# Minibinder substitutions against a winged helix DNA-binding protein

The target was a winged helix DNA-binding protein from a Micrarchaeota archaeon.

Target sequence: MPLSFIRDKPARVLLTLKDSSTPWHLSKIARSTGTTYVYVTKFISELARKGLVAIEAKGKKRLVKLTEKGILVANALDELKKKLE

Starting binder: DNMEFLEDIVRKLKAAFKAENPDEAFIDILAEYVEQIQDGVVKAMEVADFVQTKIEEGKSKEEIIKLAKEKFPDDKELVDLVTRVLAQ

Modelled complex:
């Protein structure tokens, strides 16, 4: 299936970030998605460049959250995943 | 024309399926269009996946249109989009 990769690491990261009640720093994202810190660091940088996430410095920690546009993308992925099961 | 807009999105998605990093190309397309027509983007993605899958299965254009009518009997816009995409 051409879109079966949507179940992959990119989708897991975006869908995990929909939980706005959790303070997502990079290592926690990696653990929660079953991915590596290196992968998450690179992918979050790409998402920030695309305007899908914001990285907020809080002390020595860097927190990641979805932007308004990022929320729309994550919702679209979630809906599509349900339709393609 | 809303249909032409959706058709353009589907065309870009078809190219993304062949990209070296399809998931990144896919996210780029989503980021570009999602603010404009979120429901339309999801529909375009569904059509792109359906059409590409049937082409890879060796189905003819006529067979794909028939299968689309069977799978989406209550969604005339989606079936119309399939037809237009196959004419590209």
């Amino acid at each position: 299936m051409p879109l079966s990769f949507i179940r992959d690491k990119p989708a897991r990261v975006l869908l995990t970030l929909k939980d706005s009640s959790t303070p997502w720093h990079l290592s926690k994202i990696a653990r929660s998605t079953g991915t590596t810190y290196v992968y998450v660091t690179k992918f979050i940088s790409e998402l920030a460049r695309k305007g899908l996430v914001a990285i907020e410095a809080k002390g020595k920690k860097r927190l990641v959250k979805l932007t308004e546009k990022g929320i729309l993308v994550a919702n679209a992925l979630d809906e599509l995943k349900k339709k393609l099961e | 024309d809303n249909m032409e807009f959706l058709e353009d999105i589907v065309r870009k998605l078809k190219a993304a399926f062949k990209a070296e990093n399809p998931d990144e190309a896919f996210i780029d397309i989503l980021a570009e269009y999602v603010e404009q027509i979120q429901d339309g983007v999801v529909k375009a993605m569904e059509v792109a996946d359906f059409v590409q899958t049937k082409i890879e299965e060796g189905k003819s254009k006529e067979e794909i249109i028939k299968l689309a009518k069977e799978k989406f009997p209550d969604d005339k816009e989606l079936v119309d989009l399939v037809t237009r995409v196959l004419a590209q």

All structures and binding effects described here came from computation, not from experiment.

## Contacts across the binder's helices

Trial 1 made F17W and A31P in the starting binder, which served as the reference. Phe17, in helix 1, had rested on the target's Pro2 and Leu3, and Ala31, in helix 2, had hydrogen-bonded through its backbone to the target's Lys69. The pair was predicted to impair binding. The variant could not be placed reliably; proline may have distorted the helix, or tryptophan may have been too bulky.

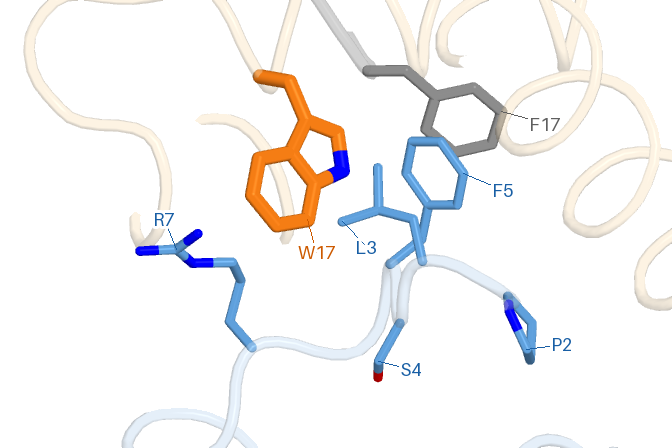
F17W near the target's Pro2, Leu3 and Phe5, with the old side chain gray, the new one orange and target residues blue. Here and below, any dashes link polar atoms that lie close in one sampled model; some don't hold up in repeat predictions, and the text doesn't count them.

Trial 2 combined P22L and E35Y in helix 2. Pro22 had no lasting target contact, while Glu35 lay against the target's Lys69. Affinity was expected to fall. No dependable binding mode emerged, and losing an acid beside that lysine was one possible cause.

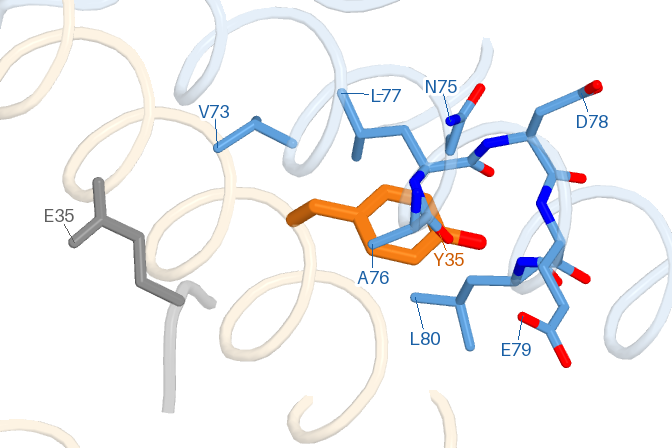
E35Y, superimposed on the reference pose, with the target's Val73, Ala76 and Leu77.

In trial 3, D23V replaced a helix 2 residue touching the target's Phe5 and Pro10, and V42A replaced a helix 3 residue touching its Ala76, Glu79 and Lys83. Together they were predicted to impair binding. The complex was uncertain, but alanine may have covered too little surface, and branched valine may have fitted poorly at 23.

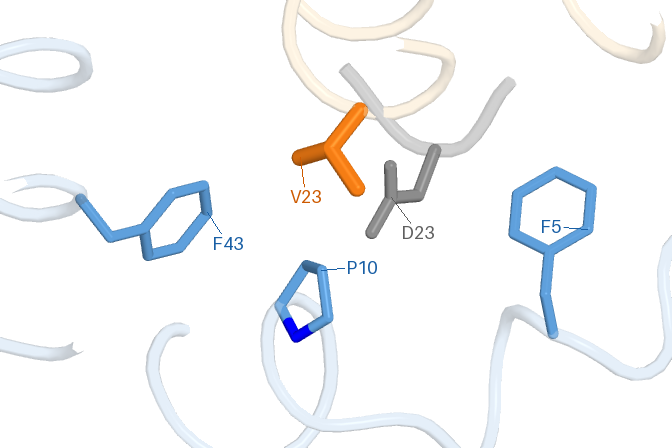
D23V, overlaid on the reference pose, with the target's Phe5, Pro10 and Phe43.

Trial 4 introduced F17Y, D23Q and E35R, where the old residues met the target at Pro2 and Leu3, at Phe5 and Pro10, and at Lys69, respectively. Reduced affinity was expected. With no reliable placement, the cause stayed unclear, though a hydroxyl near nonpolar residues or an arginine near a lysine could each have been costly.

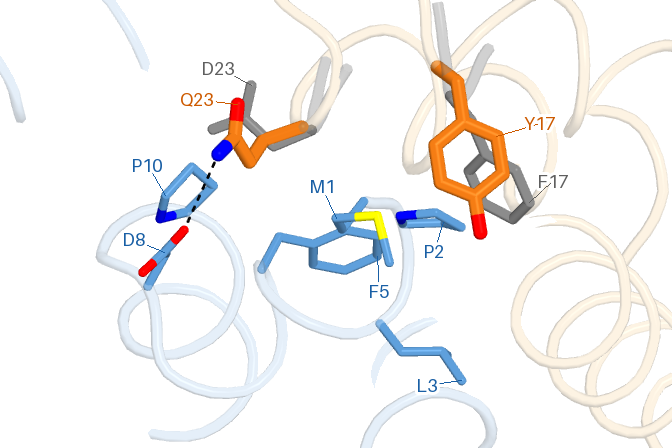
D23Q and F17Y with the target's Pro2, Leu3, Phe5 and Pro10.

Trial 5 put two acids into helix 2 with I27E and A31E. Ile27 had leaned on the target's Lys50, and Ala31 had its backbone bond to Lys69. The substitutions were predicted to impair binding, and the model settled on no clear arrangement. Partly burying two charges may have cost more than the nearby lysines could repay.

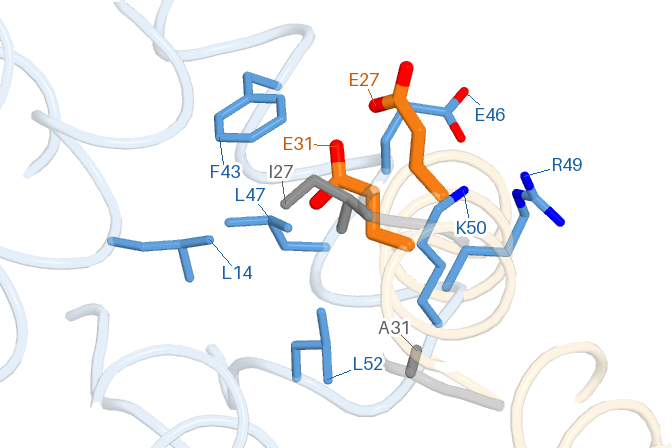
I27E and A31E, laid onto the reference pose, with the target's Leu14, Phe43, Lys50 and Leu52.

Trial 6 enlarged two helix 3 residues with Q38W and V42R. Gln38 had only grazed the target's Leu72, Asn75 and Ala76, whereas Val42 sat against Ala76, Glu79 and Lys83. This variant was expected to have reduced affinity. Its position on the target was unresolved; tryptophan may have crowded the interface, or arginine may have suited a partly nonpolar site poorly.

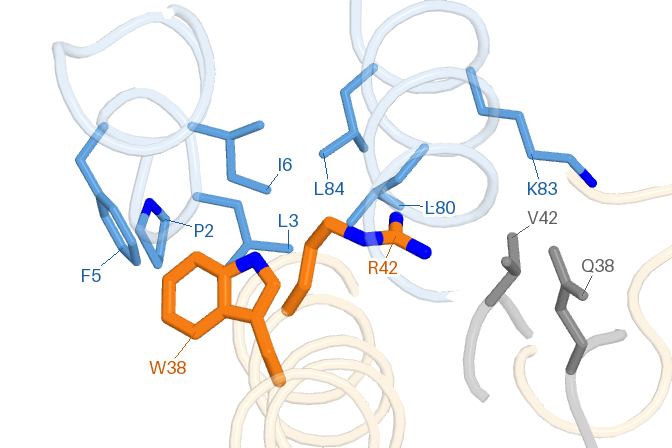
V42R and Q38W, superimposed on the reference pose, with the target's Leu3, Phe5, Leu80 and Lys83.

## Around the target's Phe5 and Leu80

Trial 7 paired D23A with M45F. Asp23 had touched the target's Phe5 and Pro10, and Met45, in helix 3, only its Leu80. The pair was predicted to improve binding greatly and became the reference.

Phe45 reached the target's Leu3 and Phe5 as well as Leu80, and Ala23 met Asp8 and Pro10. The binder's Glu24 and Ile27 also gained contact with Pro10, and Glu24 with Phe43, while Val34 lost Val73. Plausibly the ring filled a hydrophobic patch while alanine removed a charge from a nonpolar surface, but their contributions were not separated.

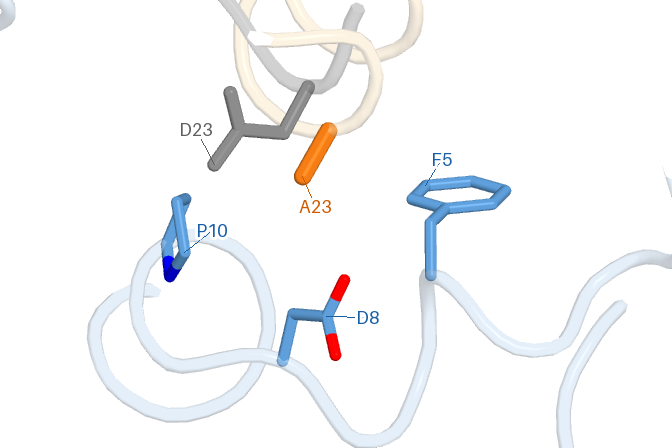
D23A with the target's Phe5, Asp8 and Pro10.

Trial 8 made F26I and E56Y. Phe26, in helix 2, lay against the target's Phe5, and Glu56, in helix 3, brushed its Met1 and Pro2. Binding was predicted to be impaired. Ile26 still touched Phe5, but Tyr56 found no stable partner, and the binder's Asp49 lost its hydrogen bond to the target's Leu3 backbone. Giving up an aromatic pairing may have loosened this region.

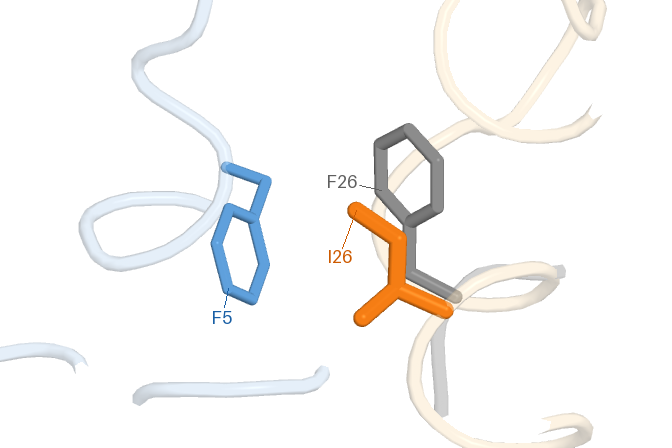
F26I beside the target's Phe5.

In trial 9, E24D shortened an acid that touched the target's Pro10 and Phe43 and sat near its Glu46. V42F enlarged a residue contacting the target's Ala76, Glu79, Leu80 and Lys83. Predicted binding was essentially unchanged, and the reference stayed. Phe42 kept the same partners, while Asp24 traded its nonpolar contacts for a salt bridge to Lys50 and remained near Glu46. Gains and losses may have cancelled.

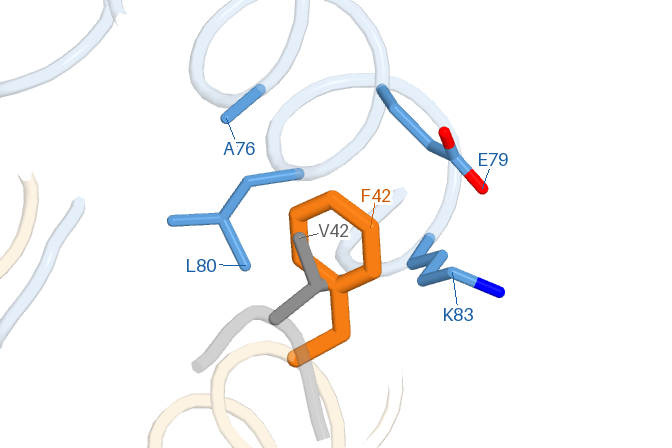
V42F with the target's Ala76, Glu79, Leu80 and Lys83.

## Helix 2 along the target's Lys69 and Val73

Trial 10 combined L30H and E56L. Leu30 had nestled against the target's Val73 and Leu77, while Glu56 only skimmed Met1 and Pro2. A large reduction in affinity was expected. No trustworthy complex was obtained, and polar histidine on a hydrophobic patch seemed the likelier cause.

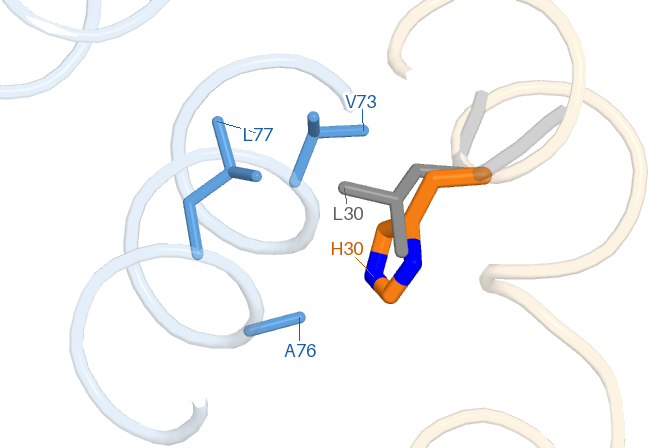
L30H with the target's Val73, Ala76 and Leu77.

Trial 11 brought together A23S, A31L and F45I. Ala23 had touched the target's Asp8 and Pro10, Ala31 its Leu52 and Lys69, and Phe45 its Leu3, Phe5 and Leu80. The set was predicted to impair binding severely, and the binder's placement became uncertain. Isoleucine may have lacked the ring's reach, leucine may have crowded position 31, or serine may have been too polar.

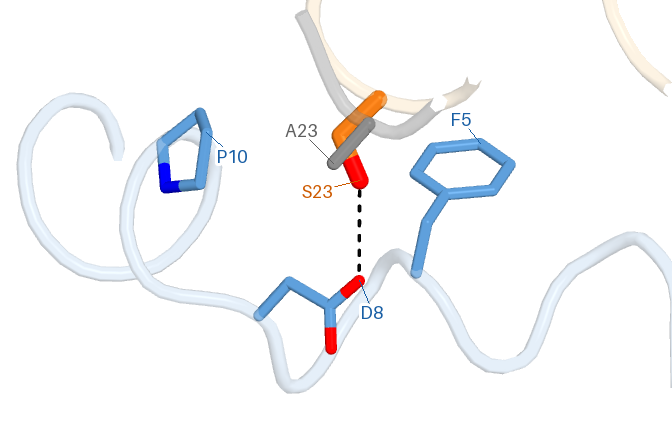
A23S with the target's Phe5, Asp8 and Pro10.

Trial 12 made L30Q and E35R, replacing the leucine on the target's Val73 and Leu77 and the glutamate against its Lys69. Affinity was expected to drop sharply. The variant had no reliable binding mode. As in trial 10, a polar residue at 30 probably suited the patch badly, although arginine could also have contributed.

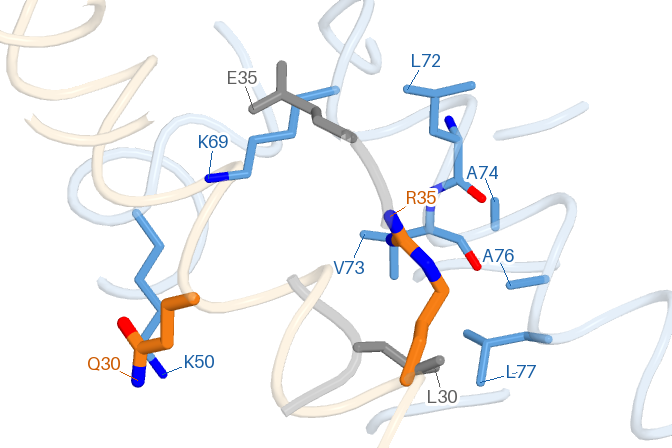
L30Q and E35R, overlaid on the reference pose, with the target's Lys69, Val73 and Leu77.

Trial 13 coupled E35R with E46M. Glu35 lay against the target's Lys69, and the binder's Glu46, in helix 3, formed a salt bridge with the target's Lys83. These substitutions were predicted to impair binding greatly. Arg35 stayed on Lys69 and gained a salt bridge to the target's Glu68, while Met46 touched Lys83 without pairing charges. The new bridge apparently did not make up for removing acids beside two lysines.

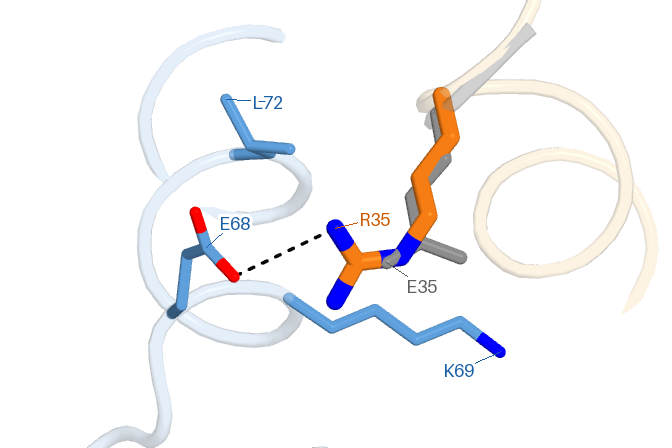
E35R with the target's Glu68, Lys69 and Leu72.

## The edges of the interface

Trial 14 introduced E56Q, K61E and D74E. Glu56 had lightly touched the target's Met1 and Pro2, while Lys61, in helix 4, and Asp74, in a loop, had no persistent target contact. The trio was expected to enhance affinity and was carried forward as the reference. Gln56 just grazed Pro2, and the other two stayed clear of the target. The contacts did not explain the gain.

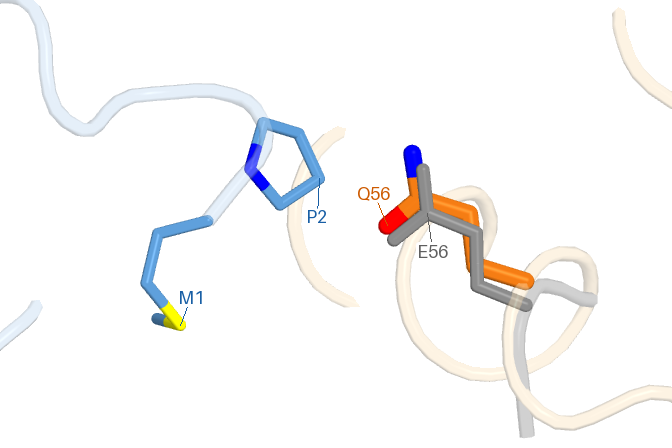
E56Q with the target's Met1 and Pro2.

Trial 15 made E24L, A31I and Q38E. Glu24 sat near the like-charged Glu46 of the target, Ala31 met its Leu52 and Lys69, and Gln38 brushed its Leu72. The prediction was for greatly impaired binding.

Leu24 contacted the target's Phe43, Glu46 and Lys50, Ile31 added Lys50, and Glu38 only grazed Lys83. Meanwhile the binder's Ile27, Glu35 and Val42 lost Pro10, Lys69 and Ala76, respectively. Extra bulk at 31 may have shifted helix 2, consistent with the other replacements there, though none was tested alone.

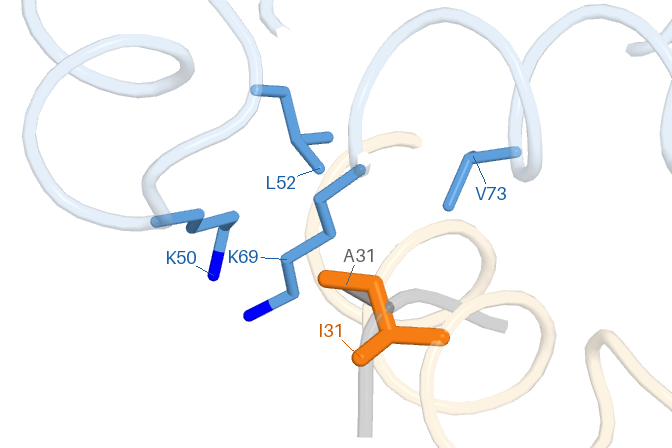
A31I with the target's Lys50, Leu52, Lys69 and Val73.

Trial 16 paired D1S with T53N. Asp1, at the binder's N-terminus, had no lasting target contact, and Thr53, in helix 3, made slight contact with the target's Pro2. The pair was predicted to improve binding and became the reference. Asn53 rested more fully on Pro2, Val42 regained contact with Lys83, and Ser1 stayed away from the target. Closer packing at Pro2 may have helped.

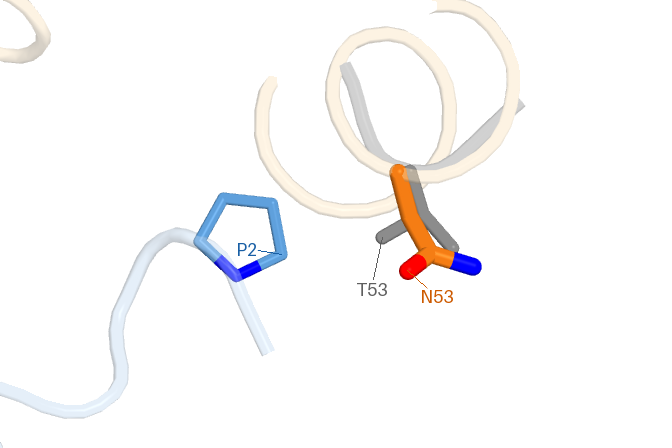
T53N beside the target's Pro2.

## The final interface

The trial 16 design was the best overall and was predicted to bind far better than the start. It carried D1S, D23A, M45F, T53N, E56Q, K61E and D74E.

Final binder: SNMEFLEDIVRKLKAAFKAENPAEAFIDILAEYVEQIQDGVVKAFEVADFVQNKIQEGKSEEEIIKLAKEKFPEDKELVDLVTRVLAQ

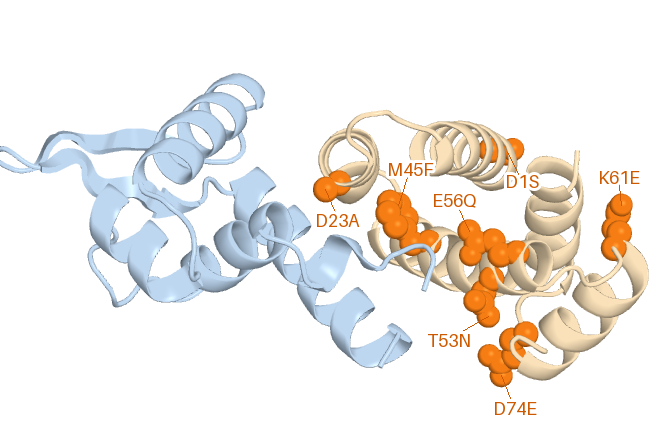
The final complex, with the target pale blue, the binder pale orange and the substituted side chains as orange spheres.

The predictions favored a hydrophobic center, although no substitution was tested alone. The binder's Phe17, Phe26 and Phe45 gathered around the target's Leu3, with Phe26 also on Phe5 and Phe45 on Leu80. Ile27 met the target's Pro10 and Leu14, and Leu30 covered Val73 and Leu77. Small alanines were favored at binder positions 23 and 31, while position 42 accommodated valine or phenylalanine.

Around that center, the favored design kept acids at binder positions 24 and 28 for the target's Lys50, at 35 for Lys69, at 46 for Lys83 and at 49 for the Leu3 backbone. Neutral amides at 52, 53 and 56 lined the edge near the target's Pro2.

The predictions disfavored variants with polar residues at binder positions 27 or 30, anything larger than alanine at 31, or replacements for the phenylalanines at 17, 26 and 45. The same held for alanine or arginine at 42, tyrosine or leucine at 56, and loss of the acids at 35 and 46.